A phenylalanine sits on a loop of our target, a DUF3426 domain-containing protein from Nitrosopumilus sp., and several side chains of an antibody's heavy chain gather around it. Beside it lies a stretch of strands rich in aromatic and other hydrophobic residues. Our binder is an antibody Fv that spans both areas.

The target sequence: MISASILPAAYAVESLDRLQVTSPRLADFRGNTVSENVIVNQLVVITANITNNQDISQDFVYIVQIKDSQNIIQYLNFFKAEVTPTKTFSPGVSWTPNISGKFVVEIYVWESFENPEPLSEFLTLNMTAS

The starting design: VH: EVKLEESGGGLVQPGGSMKLSCAASGFNLEMFQDDWVRQSPEKGLEWVAEIMNPDAEVAIHYAESVKGRFTVSRDDSKSSVYLQMNSLRAEDTGIYYCSGFNFDYWGQGTLVTVSA VL: QVVLTQSPGIMSASPGEKVTITCSASSSVFAIYWFQQKPGTSPKLWIYSIPFQKSGVPARFRGSGSGTSYSLTISRMEAEDAATYYCQQRLGKKLTFGGGTKLEIK

Predicted structure:
């Protein structure tokens, strides 16, 4: 009976061209990619590559939401940063799963919480914790 | 094992300078936001400065109370972050923590005492 | 900057009591994080991005709230819960903490 996502629904199309978000993945503390099979009570990093295709710097919020097989949110966290023109930055947020199961990881990149314009299409990953 | 360890604290007179170090091990500083946070009995926890992404002209933000006097820096080859503190005042006294991985990890803290 | 005001500053609770600690923001924030700190130790991230507990945090802890009004609730106080609790907001470029709430066991 928990309220749905706190994320807004609608997005402006033109803002989706500002950043390119690629290579969504699970990683260890050093940034090395790990499999989607993770261990309960062991921290995993959720990361992606964010490239600024603009001639100006871009503030962004990297948001990770994780839902279980019943579509119930188990995790929501974010990382705020700025990426300068033409640079690629790979932000990471961490989750230590406290229950076993199958999960869907959703990655959103918005301009800010005050102006929640999406700067790319959101991405998903699968994760199984056991 | 992820570990943060602060060093460089001690006694300093008002108007003096001090440089704190935070050594990080077990994780990639380049992927994570790191912050300096201080603590005193009077003010509790007080955010001091953030250290953002090192790969770009990353804006470094400071608390208004320290802006112009404190400078953060990082050396990714040494997995270390630094806090240069100048023009120190009595109100800067406290335990200084480095915190990493979006505040998931904290060092043990280093005590800075600013007293005549 | 966003000012966070915690209430009460100090409180005591007997084992089994429900405890509620509040955190009021001077302007609307998106989320509040909570930290637990015991004497002689560093703060620990306890609740992130309401209502999500860190792994290892007892289920009796819950965060709630929206807008400018947030709270941390312990459904049944235990002796190990005695600590100082801080709220934190991360909206904008300058982060702030609340003043802290010292929770003591009776």
């Amino acid at each position: 009976m928990i309220s749905a996502s706190i994320l807004p629904a609608a997005y402006a199309v033109e803002s989706l061209d500002r950043l390119q978000v690629t290579s969504p993945r699970l990683a260890d503390f050093r940034g090395n990619t790990v499999s989607e099979n993770v261990i309960v009570n062991q921290l995993v990093v959720i990361t992606a590559n964010i490239t600024n295709n603009q001639d100006i710097s871009q503030d962004f919020v990297y948001i990770v939401q994780i839902k279980d097989s019943q579509n119930i949110i188990q995790y929501l966290n974010f990382f705020k940063a700025e990426v300068t023109p033409t640079k690629t930055f790979s932000p990471g947020v961490s989750w230590t799963p406290n229950i076993s199961g199958k999960f869907v990881v959703e990655i959103y990149v918005w301009e800010s919480f005050e102006n929640p314009e999406p700067l790319s299409e959101f991405l998903t990953l699968n994760m199984t914790a056991s | 094992e992820v570990k943060l360890e602060e060093s460089g604290g001690g006694l300093v007179q008002p108007g003096g300078s001090m440089k704190l170090s935070c050594a990080a091990s077990g994780f990639n500083l380049e992927m994570f936001q790191d912050d300096w946070v201080r603590q005193s009995p009077e003010k509790g926890l007080e955010w001091v400065a953030e250290i953002m992404n090192p790969d770009a002209e990353v804006a470094i933000h400071y608390a208004e109370s320290v802006k112009g006097r404190f400078t953060v820096s990082r050396d990714d080859s040494k997995s270390s972050v630094y806090l240069q503190m100048n023009s120190l005042r009595a109100e800067d006294t406290g335990i200084y923590y480095c915190s990493g991985f979006n505040f998931d990890y904290w060092g043990q803290g280093t005590l800075v005492t600013v007293s005549a | 900057q966003v000012v966070l005001t915690q209430s009460p500053g100090i409180m005591s609770a007997s084992p089994g009591e429900k405890v509620t600690i509040t955190c009021s923001a001077s302007s609307s924030v998106f989320a509040i994080y909570w930290f637990q700190q015991k004497p002689g130790t560093s703060p620990k991230l306890w609740i992130y991005s309401i209502p999500f507990q860190k792994s290892g945090v007892p289920a009796r802890f819950r965060g709630s709230g929206s807008g400018t009004s947030y709270s941390l609730t312990i459904s049944r106080m235990e002796a190990e819960d005695a600590a100082t609790y801080y709220c934190q907001q991360r909206l904008g470029k300058k982060l702030t903490f609340g003043g802290g709430t010292k929770l003591e066991i009776k």

That loop residue is target Phe29; numbering runs sequentially along each chain, without an antibody numbering scheme. All structures and binding changes here are computed by a prediction model, and none is measured.

## Light-chain position 30

We begin with light-chain Phe30→Met in CDR-L1, where the ring rests on target Phe113. The modelled interaction is essentially unchanged. Methionine keeps that contact and also reaches target Trp110, so a flexible hydrophobic side chain can apparently stand in for the ring. We keep the starting design.

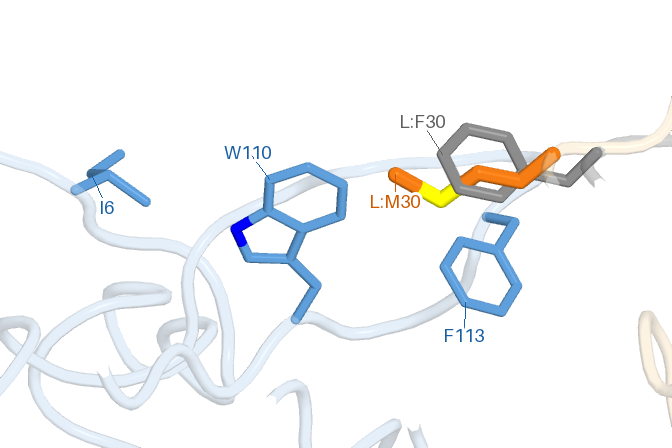
Light-chain Phe30→Met near target Trp110 and Phe113, with the old side chain gray, the new one orange and target residues blue. Throughout, dashed lines are the polar contacts of just the one model drawn; the text goes by what most predictions agree on, which may be fewer bonds.

## Heavy-chain positions 101 and 104

Next is heavy-chain Phe101→Arg/Asp104→Tyr in CDR-H3. The phenylalanine lies against target Phe29, Leu43 and Ser94, and the aspartate hydrogen-bonds to Ser94. The predicted loss is large, and we drop the pair. The model cannot place this mutant reliably, so we have no new contacts to read. A charge in a hydrophobic patch could be responsible, as could the bulk at 104.

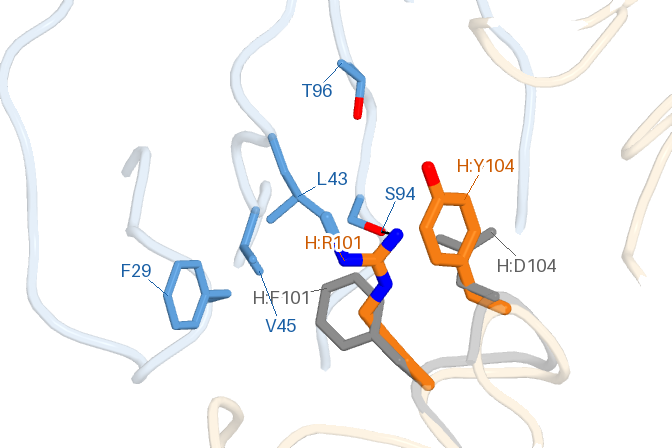
Heavy-chain Phe101→Arg/Asp104→Tyr, with target Phe29, Leu43 and Ser94.

## Heavy-chain position 52

Heavy-chain Met52→Phe replaces a CDR-H2 residue that touches target Ala81. The modelled interaction gets stronger, and this becomes the best design so far. The ring keeps Ala81 and adds target Phe79 and Phe89, probably filling the space between these aromatics better than a slender methionine.

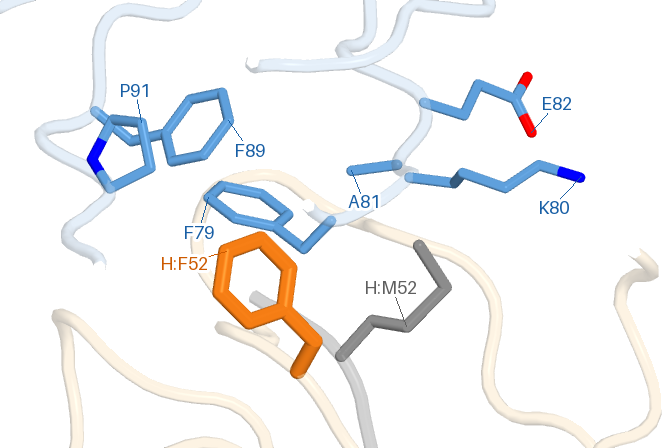
Heavy-chain Met52→Phe among target Phe79, Ala81 and Phe89.

## Heavy-chain 52 and light-chain 30, 49 and 52

Now we combine heavy-chain Phe52→Tyr with light-chain Phe30→Met/Ser49→Tyr/Phe52→Ile. The heavy-chain ring sits as we just saw. On the light chain, Phe30 meets target Phe78 and Phe113, Ser49 grazes Leu76, and Phe52 covers Ile73 through Leu76.

This mutant scores far below the best design so far and is set aside. Heavy-chain Tyr52 bonds to the target's Lys80 backbone but leaves Phe89. Light-chain Tyr49 contacts target Ile73 and Leu76, which Ile52 gives up, and Met30 keeps only Phe113. Poorer packing is plausible, but we cannot single out a substitution.

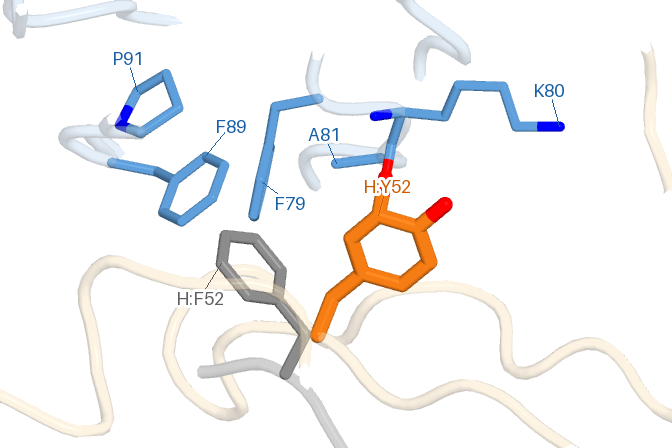
Heavy-chain Phe52→Tyr beside target Phe79, Lys80, Ala81 and Phe89.

## Light-chain position 31

Light-chain Ala31→Phe enlarges a CDR-L1 residue with no consistent target contact. The predicted effect is positive, so we carry it forward. The ring settles against target Leu76, Phe78 and Phe113, while light-chain Phe30 lets go of Phe78. It seems to bury a hydrophobic patch that alanine is too short to reach.

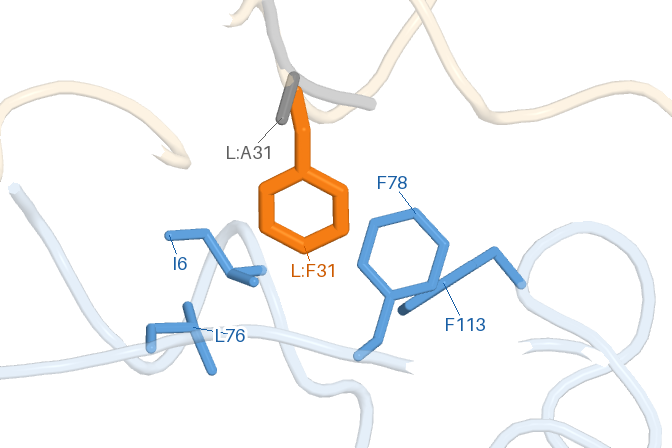
Light-chain Ala31→Phe with target Leu76, Phe78 and Phe113.

## Light-chain position 52

What about light-chain Phe52→Leu by itself? This CDR-L2 ring spans target Ile73, Gln74, Tyr75 and Leu76. The substitution is expected to reduce affinity, and phenylalanine stays. Leucine holds Gln74 and Tyr75 but misses Ile73 and Leu76, just as isoleucine does. This surface probably needs the breadth of a ring.

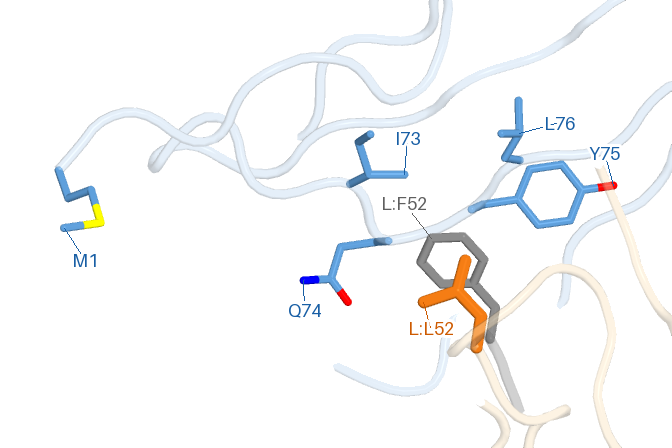
Light-chain Phe52→Leu along target Ile73, Gln74, Tyr75 and Leu76.

## Heavy-chain 32 and light-chain 30

Here heavy-chain Phe32→Ile joins light-chain Phe30→Ser. The first ring touches target Val45 and Gly92, the second Phe113. The modelled interaction gets weaker, and we keep neither. Both replacements fall out of steady contact, so lost hydrophobic burial is the likely cost, though we cannot apportion it.

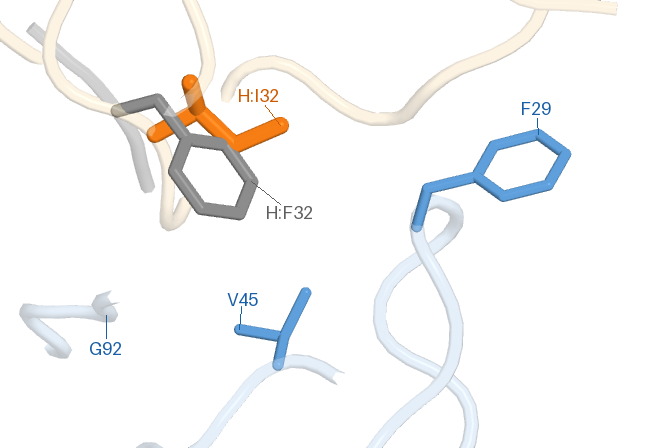
Heavy-chain Phe32→Ile near target Phe29, Val45 and Gly92.

## Heavy-chain 104 and light-chain 31

We pair heavy-chain Asp104→Tyr with light-chain Phe31→Trp. The aspartate bonds to target Ser94, and the phenylalanine meets Leu76, Phe78 and Phe113. A large predicted loss rules this mutant out. Yet tryptophan keeps the same partners and tyrosine bonds to the Ser94 backbone, while light-chain Arg90 loses target Phe78. The contacts explain little, although Tyr104 now appears in two steep predicted losses.

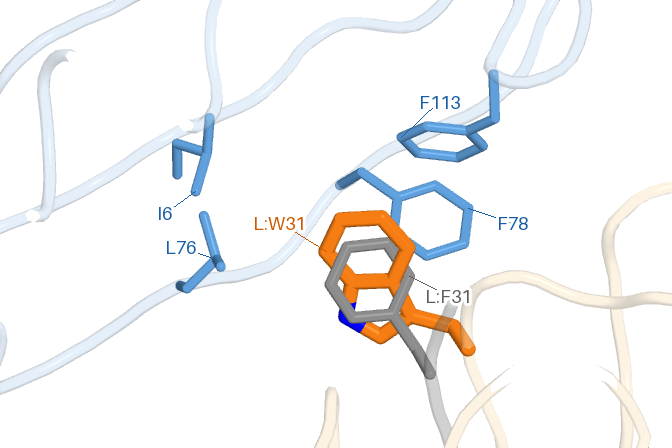
Light-chain Phe31→Trp with target Leu76, Phe78 and Phe113.

## Heavy-chain 57 and light-chain 90

Heavy-chain Glu57→Ser comes with light-chain Arg90→Leu. The CDR-H2 glutamate now has no stable partner, and the CDR-L3 arginine lies on target Phe78. The mutant scores above the best design so far and takes its place.

Ser57 makes backbone-mediated hydrogen bonds with target Thr84 and Thr88, and Leu90 stays on Phe78. Heavy-chain Asn102 gains a bond to the Phe78 backbone, while heavy-chain Asp104 loses its bond to Ser94. A closer CDR-H2 approach or an uncharged neighbour for Phe78 could each help.

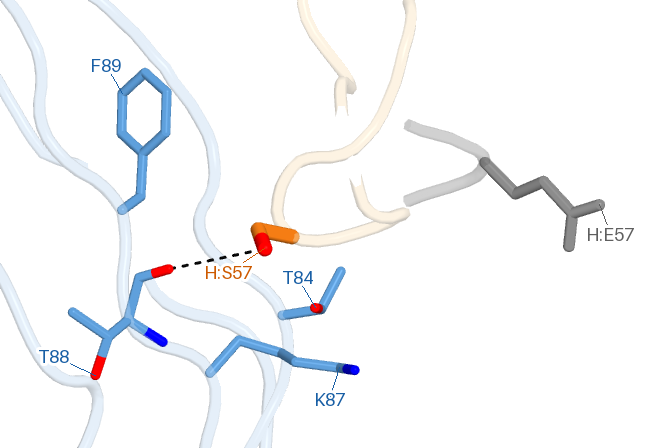
Heavy-chain Glu57→Ser near target Thr84 and Thr88, with the old binder laid onto the new pose.

## Heavy-chain 102 and light-chain 33

Heavy-chain Asn102→Leu and light-chain Tyr33→Arg alter residues that hydrogen-bond to the target's Phe78 backbone and to Asn77, respectively. The predicted effect is negative, so both are discarded. Arginine still bonds to Asn77, whereas leucine trades its bond for packing against target Phe79. An unsatisfied backbone group or the added charge might be the cause.

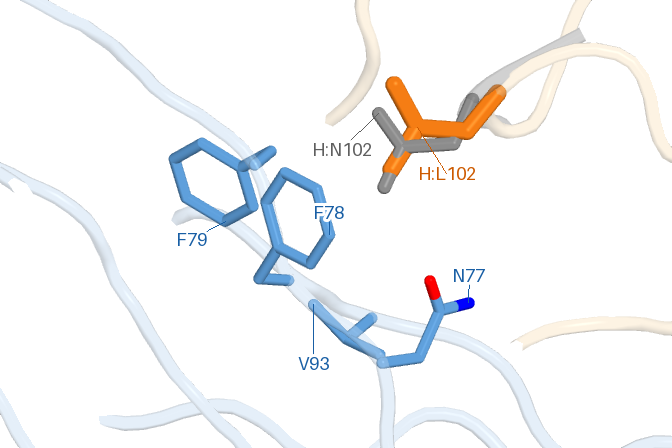
Heavy-chain Asn102→Leu beside target Asn77, Phe78 and Phe79.

## Heavy-chain 26 and 58, light-chain 48 and 55

This mutant carries heavy-chain Gly26→Met/Val58→Ile and light-chain Tyr48→Lys/Ser55→Thr. Gly26 brushes target Phe29 and Arg30, and Val58 contacts Glu82, Val83 and Phe89. The framework residue Tyr48 rests on target Tyr75, and Ser55 skims Asn41 and Thr96.

The modelled interaction gets much weaker, and we move on without them. Met26 hardly engages, Ile58 shifts to target Ala81 and Glu82, and Thr55 loses contact. Lys48 leaves Tyr75, and light-chain Ser49 loses its bond to the target's Leu76 backbone. Removing the Tyr48 ring is a reasonable suspect, but it is not tested alone.

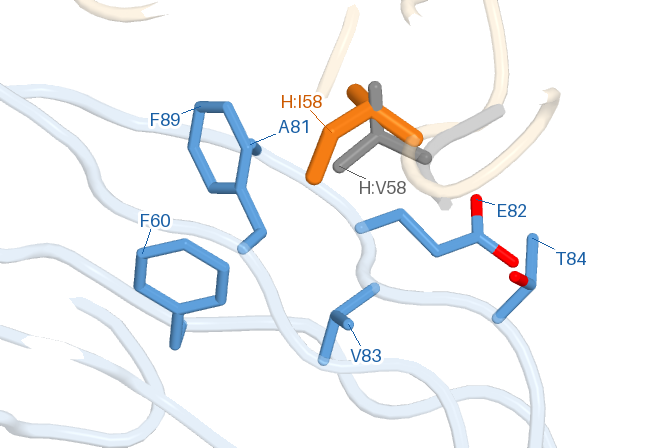
Heavy-chain Val58→Ile with target Ala81, Glu82, Val83 and Phe89.

## Heavy-chain 33 and light-chain 30

Consider heavy-chain Gln33→Glu with light-chain Phe30→Leu. The glutamine touches target Phe79, and the ring touches Phe113 and Glu114. Together they are expected to reduce affinity sharply, and neither is retained. Glutamate stays against Phe79, leucine keeps only Phe113, and heavy-chain Ala56 loses a backbone bond to target Thr84. Since methionine is tolerated at light-chain 30, I suspect the negative charge beside Phe79, though leucine may contribute.

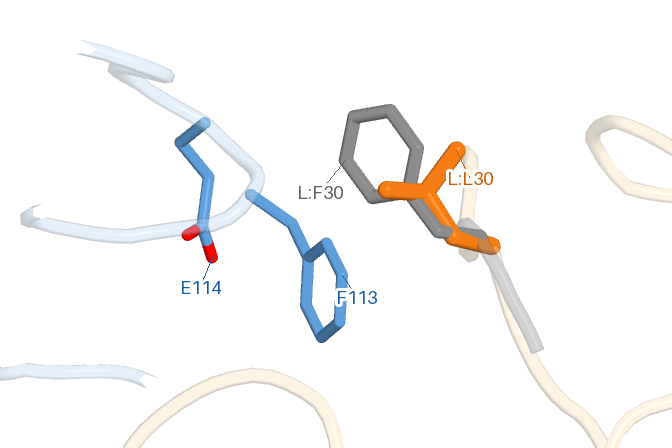
Light-chain Phe30→Leu near target Phe113 and Glu114.

## Heavy-chain 34 and 101, light-chain 93 and 95

Now take heavy-chain Asp34→Met/Phe101→Ile with light-chain Lys93→Tyr/Leu95→Tyr. Asp34 and Leu95 have no regular target contact, Phe101 lies on target Phe29, and Lys93 only grazes Asp59 and Lys80. We get a predicted gain and adopt all four.

Tyr93 packs against target Lys80 and bonds to the Ala81 backbone, while Ile101 keeps Phe29. Met34 and Tyr95 remain out of contact, and heavy-chain Met31 and Phe52 pick up target Pro91. Removing a positive charge near Lys80 may help, as may indirect changes within the antibody.

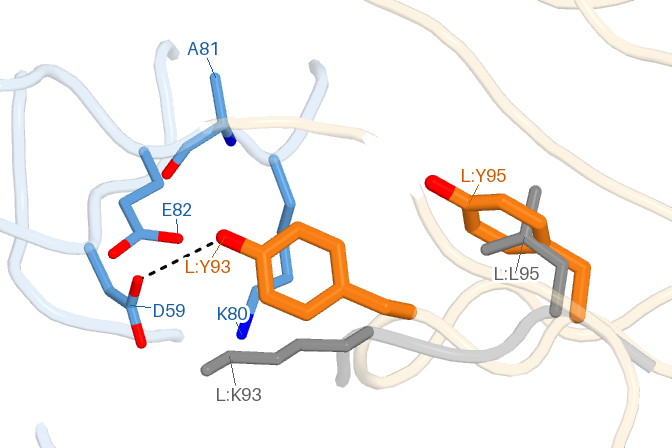
Light-chain Lys93→Tyr/Leu95→Tyr, with target Asp59, Lys80 and Ala81.

## Heavy-chain position 104

Heavy-chain Asp104→Gln changes a residue that by now makes only glancing contact with target Ser94. The mutant scores far below the best design so far, so aspartate stays. Glutamine does bond to Ser94, but the heavy chain loses its contacts with target Pro91 and Asn102's bond to the Phe78 backbone. Given the tyrosine mutants too, the short, acidic aspartate may help shape CDR-H3.

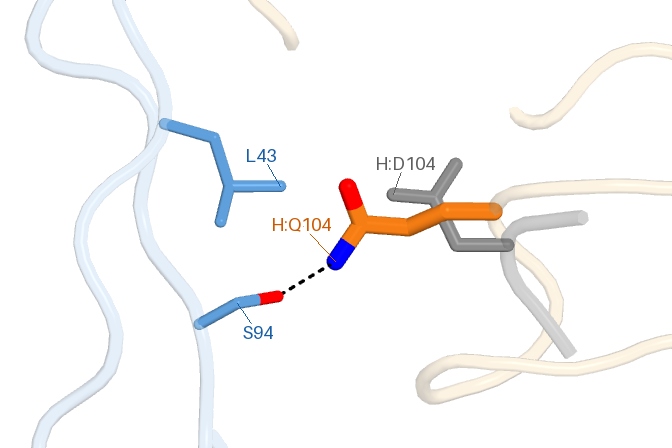
Heavy-chain Asp104→Gln near target Leu43 and Ser94.

## Light-chain position 31 again

Light-chain Phe31→Ser replaces the ring lying against target Leu76, Phe78 and Phe113. The modelled interaction weakens, and we keep phenylalanine. Serine reaches only Phe78. Like the original alanine, it is probably too small to cover this patch.

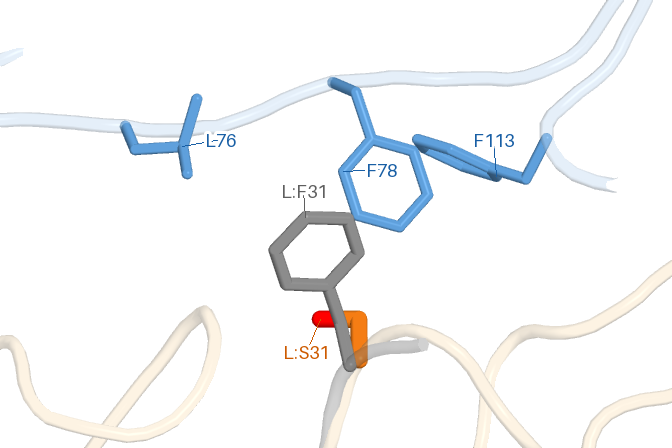
Light-chain Phe31→Ser with target Leu76, Phe78 and Phe113.

## Light-chain position 92

Light-chain Gly92→Ser adds a side chain where CDR-L3 just brushes target Lys80. The predicted effect is neutral, and glycine stays. Serine bonds to target Glu114, but heavy-chain Met31 loses target Pro91 and light-chain Ser49 stops packing against Leu76. These changes may cancel, or the bond may be worth little.

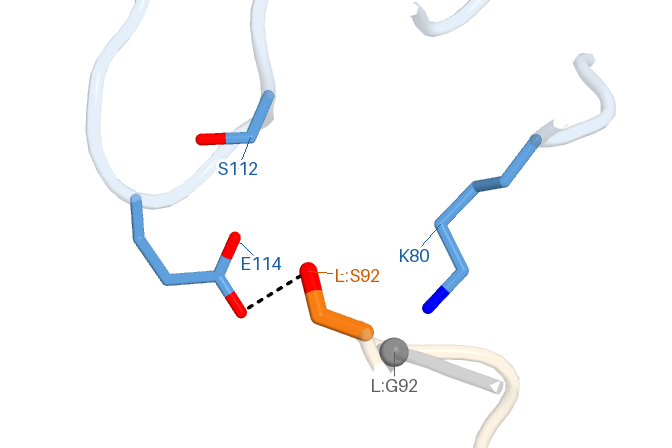
Light-chain Gly92→Ser near target Lys80 and Glu114.

## Light-chain position 93

Light-chain Tyr93→Phe removes the hydroxyl from a residue that leans on target Lys80 and bonds to the Ala81 backbone. The mutant scores about level with the best design so far, which we retain. Phenylalanine keeps the packing without the bond, suggesting that the hydroxyl adds little.

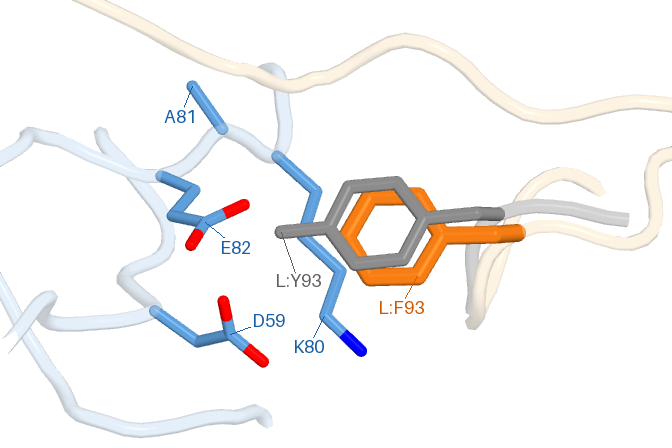
Light-chain Tyr93→Phe beside target Lys80 and Ala81.

## What this target wants

The best design overall carries heavy-chain Asp34→Met/Met52→Phe/Glu57→Ser/Phe101→Ile and light-chain Ala31→Phe/Arg90→Leu/Lys93→Tyr/Leu95→Tyr. It scores far above the start, with a confidently modelled interface.

Its sequence: VH: EVKLEESGGGLVQPGGSMKLSCAASGFNLEMFQMDWVRQSPEKGLEWVAEIFNPDASVAIHYAESVKGRFTVSRDDSKSSVYLQMNSLRAEDTGIYYCSGINFDYWGQGTLVTVSA VL: QVVLTQSPGIMSASPGEKVTITCSASSSVFFIYWFQQKPGTSPKLWIYSIPFQKSGVPARFRGSGSGTSYSLTISRMEAEDAATYYCQQLLGYKYTFGGGTKLEIK

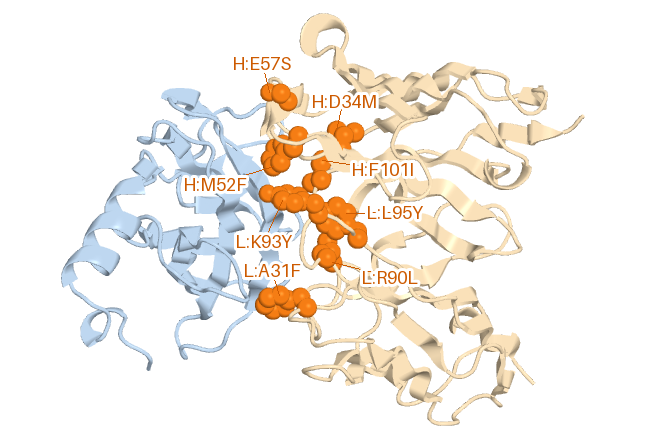
The final complex, with the target pale blue, the binder pale orange and side chains that differ from the start as orange spheres.

The predictions favor broad hydrophobic coverage, most clearly through phenylalanine at heavy-chain 52, against target Phe79 and Phe89; at light-chain 31, against Leu76, Phe78 and Phe113; and at light-chain 52, along Ile73 through Leu76. Light-chain 30 accepts phenylalanine or methionine, and light-chain 93 tyrosine or phenylalanine.

Less directly, they favor hydrophobic residues around target Phe29, including heavy-chain 32 and 101, along with light-chain Tyr48 on target Tyr75 and Leu90 on Phe78. Heavy-chain Asn102 and light-chain Tyr33 and Ser49 supply hydrogen bonds along target Leu76 through Phe78.

The predictions argue against shrinking the rings at light-chain 31 and 52, against lengthening heavy-chain Asp104 and, more tentatively, against introducing charges beside the target's aromatics. An extra hydrogen bond alone is no guarantee of a predicted gain.